# Designing a minibinder for a DUF86 protein

The target is a DUF86 domain-containing protein from Cytophagales.

Target sequence: MTPGEDLVHLQNIAQNILEIEGYLQEVDDYDNFTTDEADRAMIYDLLGQIGVAASLLSDDFKNQYEEIDFRVLESLRNAAYNEEMEIYHHPVWHIISKDLPYIREKIFDVKTKLEEQMDIEGGNTI

Starting binder: MTEKEKAEKKIKELSEEIYALLEKVEEDESEKSRSFTFAAYVAQISIGAGYKNGELSNDEAIEALENIIEAIKEVIEEL

In silico complex, binder last:
């Protein structure tokens, strides 16, 4: 797995986070989240896609950037199985409303470091 | 009640306990406590998915949730 392939997967994680945050700009409380089945299903699917993208990152990459526990993120890959079970709506809501901004910040920091590293390796010195 | 219905009731009770305990962890407001809370909720979600998709038996899902509760209690003791 090359650094360029890891960057693609990292970008996919970032994009899915931005899509969830776009949802939160329009849905402002837990009650709306729990009652809108179509939007809730979309959120579970986006979390699952974050998990899949995290699982595609190389082991070397995940070991290099330990400030993000990508193995925790990987555990989300089957999140959609929980969509019909009310007891998981609160944990999911907590993740998207409270944890995700912190994870996003870390993802963007790592993405910047990887892009800078690839510029150095590519001989981009301008 | 069937064995599955008993297990689902127990899983619900353990999930509610996890929520109550994690509220105490969140009172700390540190990065360590926030990271632990995130990991604990993700673990709960992963166990739920494994139970729903047939990877975990009733007893395996219950034991996994009980292990999460014990880990949370240990964190609370150190706050």
């Amino acid at each position: 797995m090359t650094p360029g392939e890891d960057l693609v997967h990292l970008q996919n994680i970032a994009q899915n986070i931005l899509e969830i945050e776009g949802y939160l700009q329009e849905v402002d409380d837990y009650d709306n989240f729990t009652t809108d089945e179509a939007d809730r299903a979309m959120i579970y699917d986006l979390l699952g896609q974050i998990g899949v993208a995290a699982s595609l990152l190389s082991d070397d990459f995940k070991n290099q950037y330990e400030e993000i526990d990508f193995r925790v993120l990987e555990s989300l890959r089957n999140a959609a199985y929980n969509e019909e079970m009310e007891i998981y709506h609160h944990p999911v809501w907590h993740i998207i409303s409270k944890d995700l901004p912190y994870i996003r910040e870390k993802i963007f920091d790592v993405k910047t470091k990887l892009e800078e590293q690839m510029d150095i390796e590519g001989g981009n010195t301008i | 009640m069937t064995e599955k219905e008993k297990a689902e009731k127990k899983i619900k009770e353990l999930s509610e306990e996890i929520y109550a305990l994690l509220e105490k962890v969140e009172e700390d407001e540190s990065e360590k406590s926030r990271s632990f809370t995130f990991a604990a909720y993700v673990a709960q979600i992963s166990i739920g998915a494994g139970y729903k998709n047939g990877e975990l038996s009733n007893d395996e899902a219950i034991e996994a949730l009980e292990n999460i509760i014990e880990a949370i209690k240990e964190v609370i003791e150190e706050l």

All structures and binding changes here are computational predictions, unconfirmed by measurement.

## The middle of the interface and its edges

Trial 1 makes S15A/I45H in the binder. Ser15 grazes the target's Ile87, while Ile45 nestles among its Leu76, Ala79, Pro91 and Val92. The variant is predicted to engage the target less strongly than the starting design, which remains the current lead. Ala15 changes little, but His45 loses Leu76 and Pro91, suggesting that a polar ring suits this greasy pocket poorly.

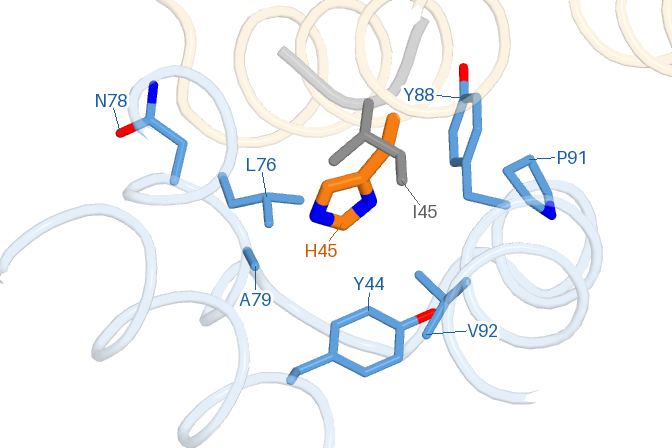
I45H near target Leu76, Ala79, Pro91 and Val92, with the old side chain gray, the new one orange and the target's residues blue. These views use one predicted model apiece and draw its polar contacts as dashes; the text counts only contacts that most of the models share.

Trial 2 is E26R/N53F. Binder Glu26 hydrogen-bonds to target His94, and Asn53 rests against target Tyr81. Judged against the current lead, the pair diminishes predicted binding. Phe53 keeps Tyr81, while Arg26 loses the hydrogen bond and sits near the target's Lys98, where like charges may repel.

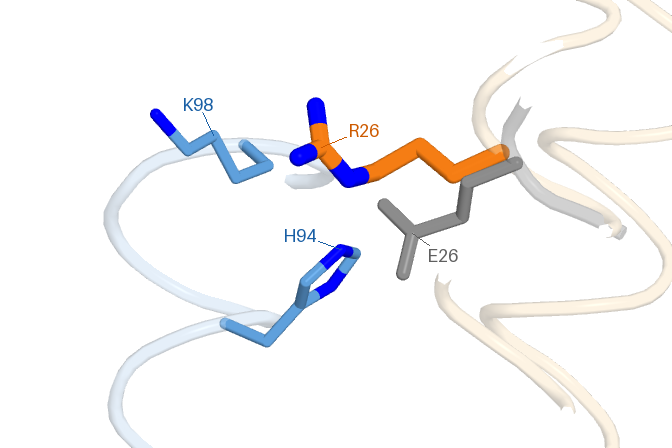
E26R beside target His94 and Lys98.

Trial 3 tests A49N. Binder Ala49 touches target Asn78, and its backbone hydrogen-bonds to Asn82. The predicted effect on binding is unfavorable. Asn49 forms hydrogen bonds with target Asn78, Asn82 and Tyr88, but binder Asn53 leaves Tyr81. The new bonds may not repay the cost of stripping water from an amide.

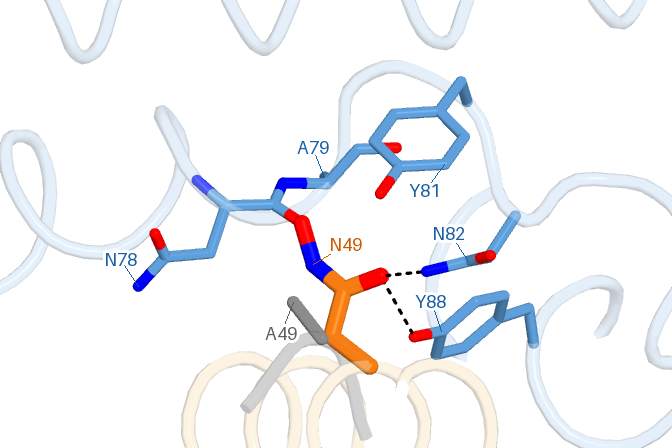
A49N among target Asn78, Asn82 and Tyr88.

Trial 4 combines F38Y/A49L/N53L. Beyond the Ala49 and Asn53 contacts above, binder Phe38 lies against the target's Val72, Leu73, Ile95, Asp99 and Ile103. Carrying these replacements, the binder is greatly impaired in modelled binding. Tyr38 keeps most of its partners, Leu49 presses against target Asn78, Ala79 and Asn82, and Leu53 finds no stable partner. A buried hydroxyl or crowding at 49 could be responsible.

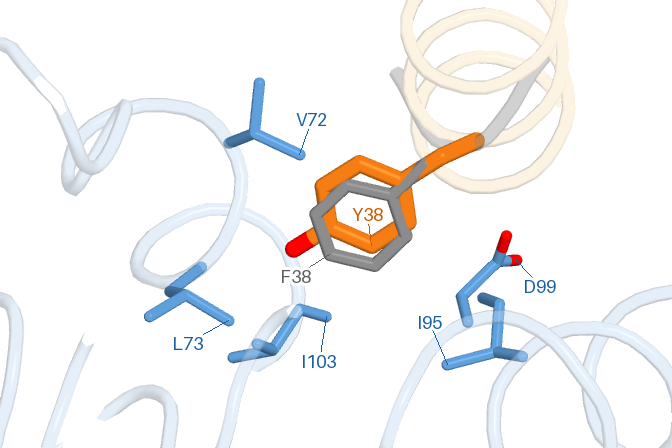
F38Y with target Val72, Leu73, Ile95, Asp99 and Ile103.

## Along the binder's second helix

Trial 5 is A39K, at a binder alanine touching target Val72. This binder is predicted to stick better than the current lead, and takes its place. Lys39 keeps Val72 and adds a salt bridge to Asp69 in a target loop. Its hydrocarbon stem and charged tip plausibly suit this boundary between greasy and acidic surface.

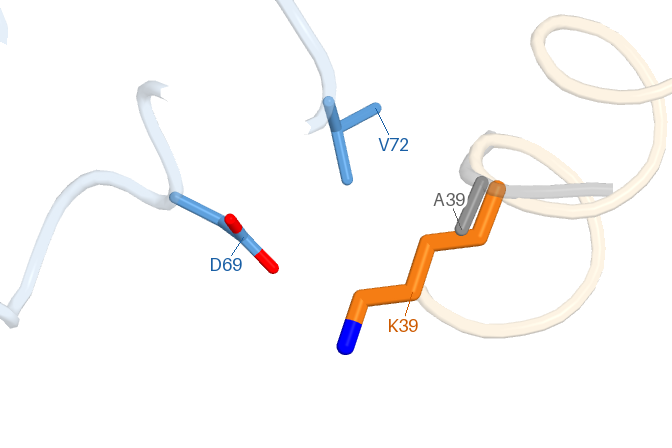
A39K beside target Asp69 and Val72.

Trial 6 tries K39Y/I45V, replacing that lysine and the pocket-filling isoleucine. Predicted binding drops. Tyr39 keeps target Val72 but cannot form the salt bridge, and the shorter Val45 loses Leu76, Pro91 and Val92. Either loss could matter.

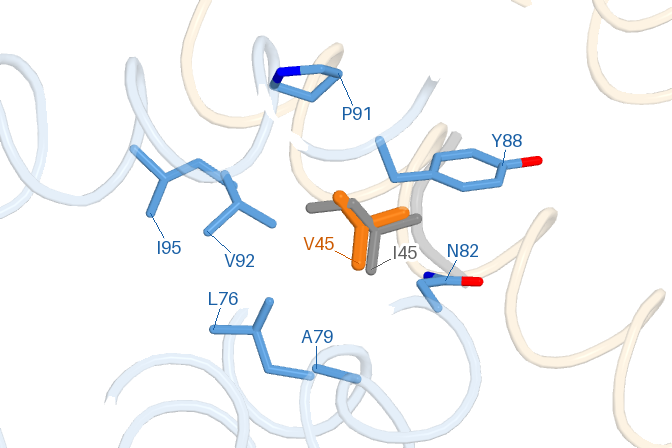
I45V with target Leu76, Ala79, Pro91 and Val92.

Trial 7 makes F38E/N53R. In the current lead, Phe38 covers target Val72, Ile95, Asp99 and Ile103, and Asn53 meets Tyr81. The variant is expected to engage the target about as strongly, and is not kept. Glu38 gives up the hydrophobic contacts and sits near the like-charged Asp99. However, Arg53 hydrogen-bonds to target Asn78, and binder Arg34 forms a salt bridge with Asp99, which may compensate.

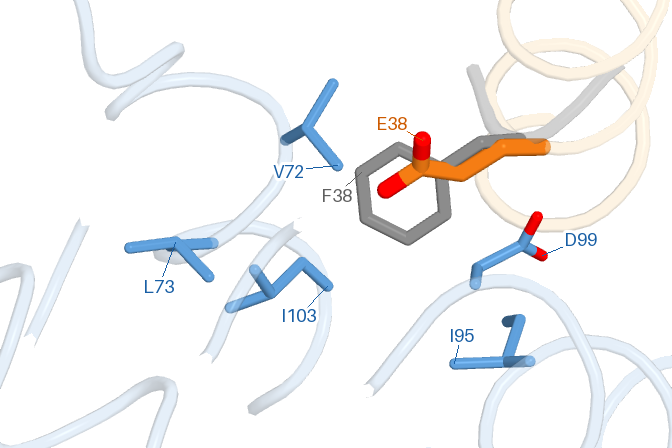
F38E near target Val72, Ile95, Asp99 and Ile103.

Trial 8 changes the same phenylalanine alone, with F38S. Against the current lead, this sharply diminishes computed binding. Ser38 hydrogen-bonds to target Asp99 but leaves the hydrophobic patch bare, and binder Lys39 loses Asp69 and Val72. The ring appears to be worth much more than that hydrogen bond.

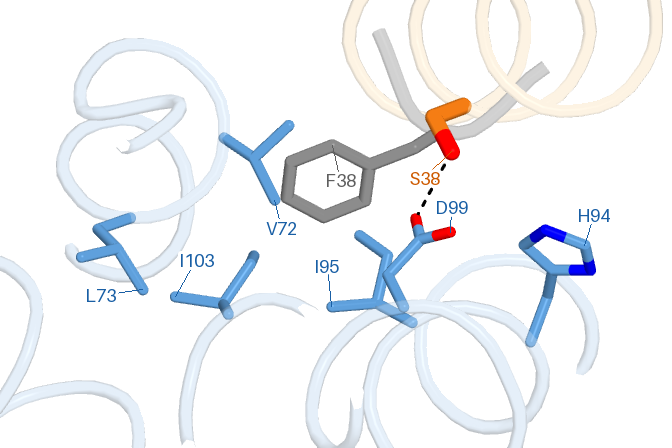
F38S near target Val72, Ile95, Asp99 and Ile103.

Trial 9 is G48A, where the binder's glycine just brushes target Asn82 and Tyr88. The predicted effect is unfavorable. Ala48 meets Tyr88, but binder Ile45 loses target Val92 and Lys52 loses Tyr81. Even a methyl group may nudge the surfaces apart here.

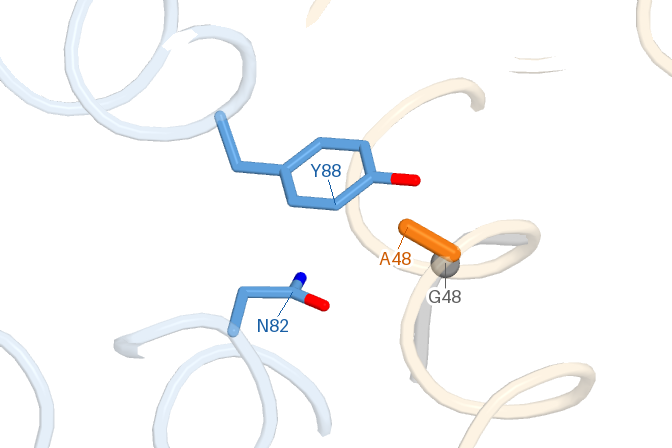
G48A beside target Asn82 and Tyr88.

Trial 10 tests S46P, at a binder serine in light contact with target Ser75. With it, the binder is severely impaired in predicted binding. Pro46 sits closer against Ser75, but binder Tyr41 loses its hydrogen bond to target His90. Proline lacks the backbone NH that a helix needs, so it probably distorts the main binding helix.

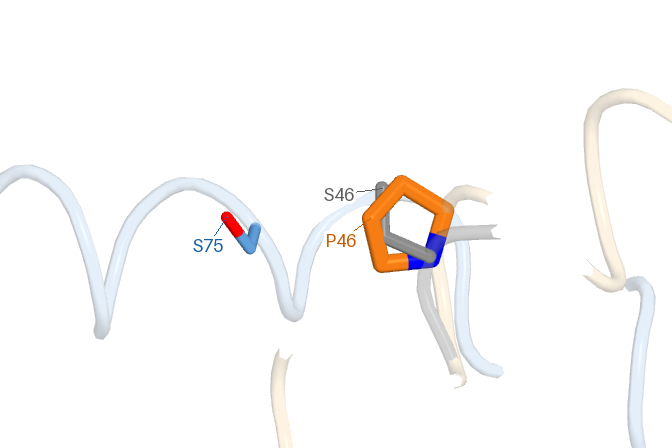
S46P beside target Ser75.

## Around His94 and Tyr81

Trial 11 brings E26D/T37V/A43K. Binder Glu26 hydrogen-bonds to target His94, Thr37 skims the same residue, and Ala43 has no lasting target contact. This binder is predicted to stick better and becomes the current lead. Asp26 keeps the hydrogen bond, Val37 still only skims His94, and Lys43 finds no steady partner. The contacts do not explain the gain, and no single replacement can be credited.

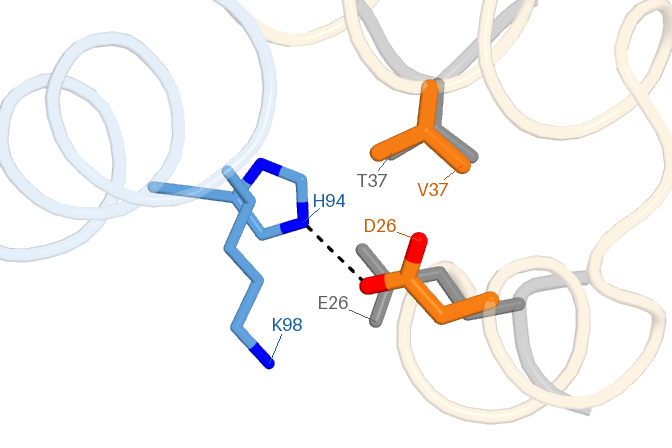
E26D and T37V near target His94 and Lys98.

Trial 12 tries D26E/Q44M/K52F. Binder Asp26 bonds to target His94, Gln44 grazes Ile87, Tyr88 and Pro91, and Lys52 leans on Tyr81. Modelled binding falls. Glu26 keeps its bond, Met44 meets Tyr88, and Phe52 spreads over target Tyr81, Glu84, Met85 and Tyr88. Binder Ala49 loses its backbone bond to Asn82, but the contacts offer no clear explanation.

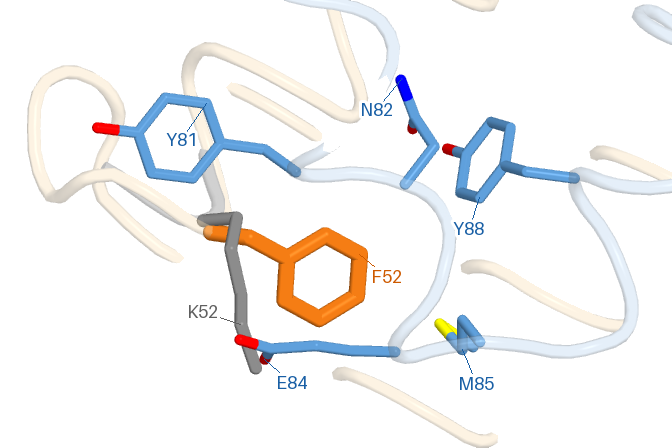
K52F among target Tyr81, Glu84, Met85 and Tyr88.

Trial 13 is Y41A/S46T. Binder Tyr41 hydrogen-bonds to target His90 and lies across Pro91, His94 and Ile95, while Ser46 brushes Ser75. The variant is predicted to engage the target far less strongly than the current lead. Ala41 loses both histidines, and Thr46 makes only faint contact. The missing ring is the likelier cause, though the replacements are not tested separately.

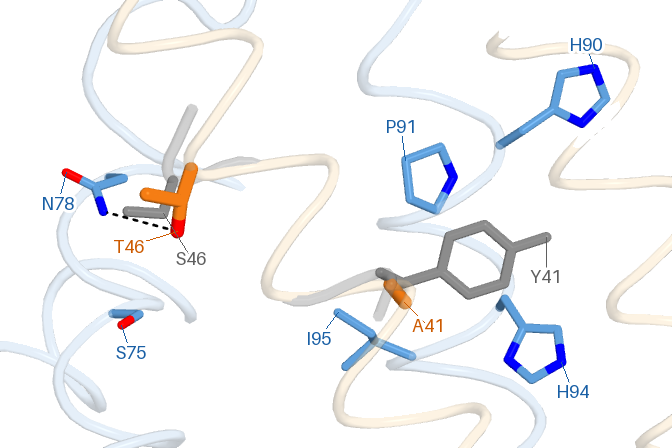
Y41A and S46T with target Ser75, His90, Pro91, His94 and Ile95.

## The Val72 patch and the Tyr81 edge

Trial 14 combines Y19F/F38M/V42L. Binder Tyr19 touches target His90, Phe38 covers its hydrophobic patch, and Val42 meets Val72 and Leu76. Judged against the current lead, these greatly diminish predicted binding. Phe19 keeps His90, but Met38 loses Ile95 and Ile103, and Leu42 trades Leu76 for Ile95. Shape seems to matter here as well as greasiness.

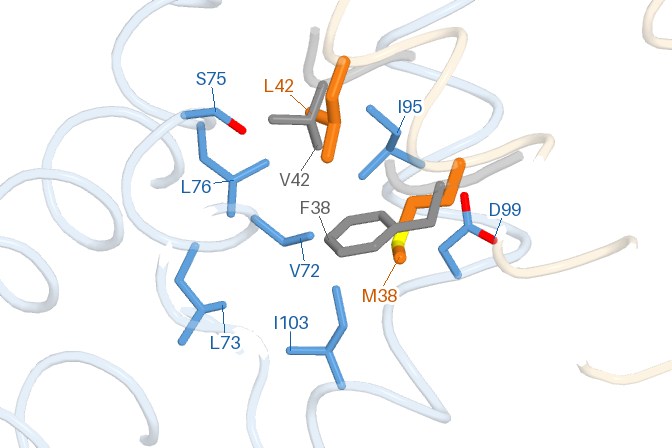
F38M and V42L with target Val72, Leu76, Ile95 and Ile103.

Trial 15 makes F38Q/Q44R/N53F, replacing the binder's residues on the Val72 patch, near Tyr88 and against Tyr81. The computed effect on binding is strongly unfavorable. Arg44 meets target Tyr88 and Phe53 keeps Tyr81, but Gln38 loses Ile95 and Ile103, and binder Asp26 lets go of His94. Poorer coverage of the patch probably contributes.

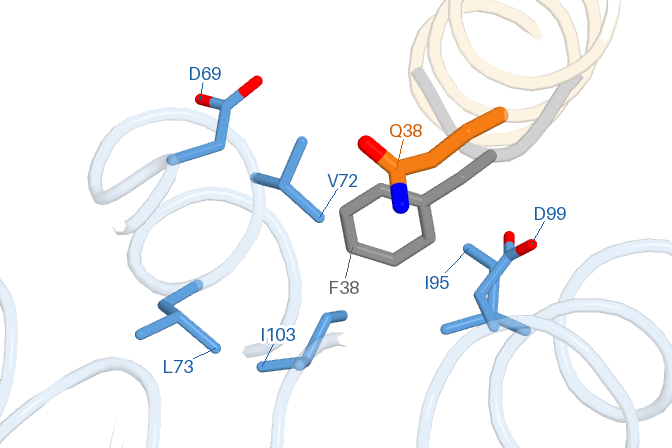
F38Q near target Val72, Ile95, Asp99 and Ile103.

Trial 16 is K52I/N53L, at binder positions that both touch target Tyr81. Carrying the pair, the binder improves in predicted binding and becomes the current lead. Ile52 contacts Tyr81 and Met85, and Leu53 contacts Asn78 and Tyr81. Together, these aliphatic side chains likely shield the tyrosine better than the polar ones did. Leu53 had no partner in trial 4, so its fit apparently depends on its neighbors.

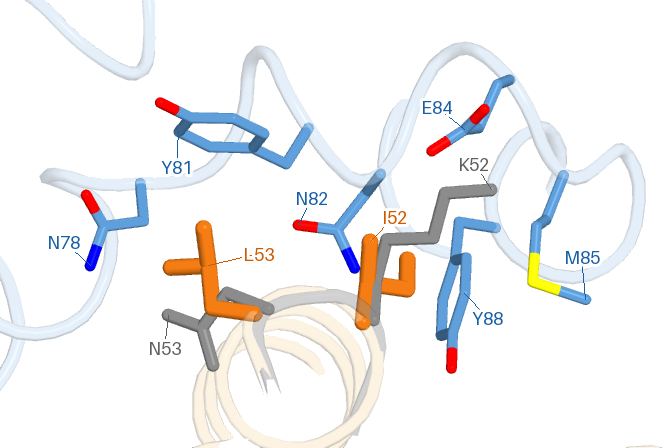
K52I and N53L with target Asn78, Tyr81 and Met85.

## What this target wants

The best design carries E26D/T37V/A39K/A43K/K52I/N53L. It is predicted to bind far better than the starting design, with a confidently modelled interface.

Final binder: MTEKEKAEKKIKELSEEIYALLEKVDEDESEKSRSFVFKAYVKQISIGAGYILGELSNDEAIEALENIIEAIKEVIEEL

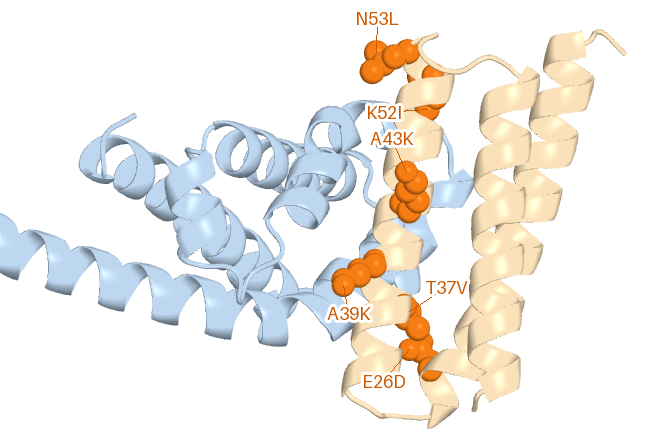
The final complex, with the target pale blue, the binder pale orange and side chains that differ from the start as orange spheres.

The predictions favor an unbroken second helix with a well-fitted hydrophobic face. Binder Phe38 covers the target's Val72, Ile95 and Ile103, and Tyr41 spans His90, Pro91, His94 and Ile95. Val42 and Ile45 sit against target Leu76, with Ile45 also reaching Ala79, Pro91 and Val92.

At the edges, they favor an acidic binder residue at 26 facing target His94, and the Ile52 and Leu53 pair over target Tyr81. Lysine is favored at 39, although its salt bridge to target Asp69 does not persist in the final model.

They argue against proline at binder position 46 and against enlarging Gly48 or Ala49. Smaller or polar side chains at 38, 41 and 45 generally accompany weaker predicted binding, with F38E/N53R the exception. Extra hydrogen bonds or contacts alone are no promise of a predicted gain.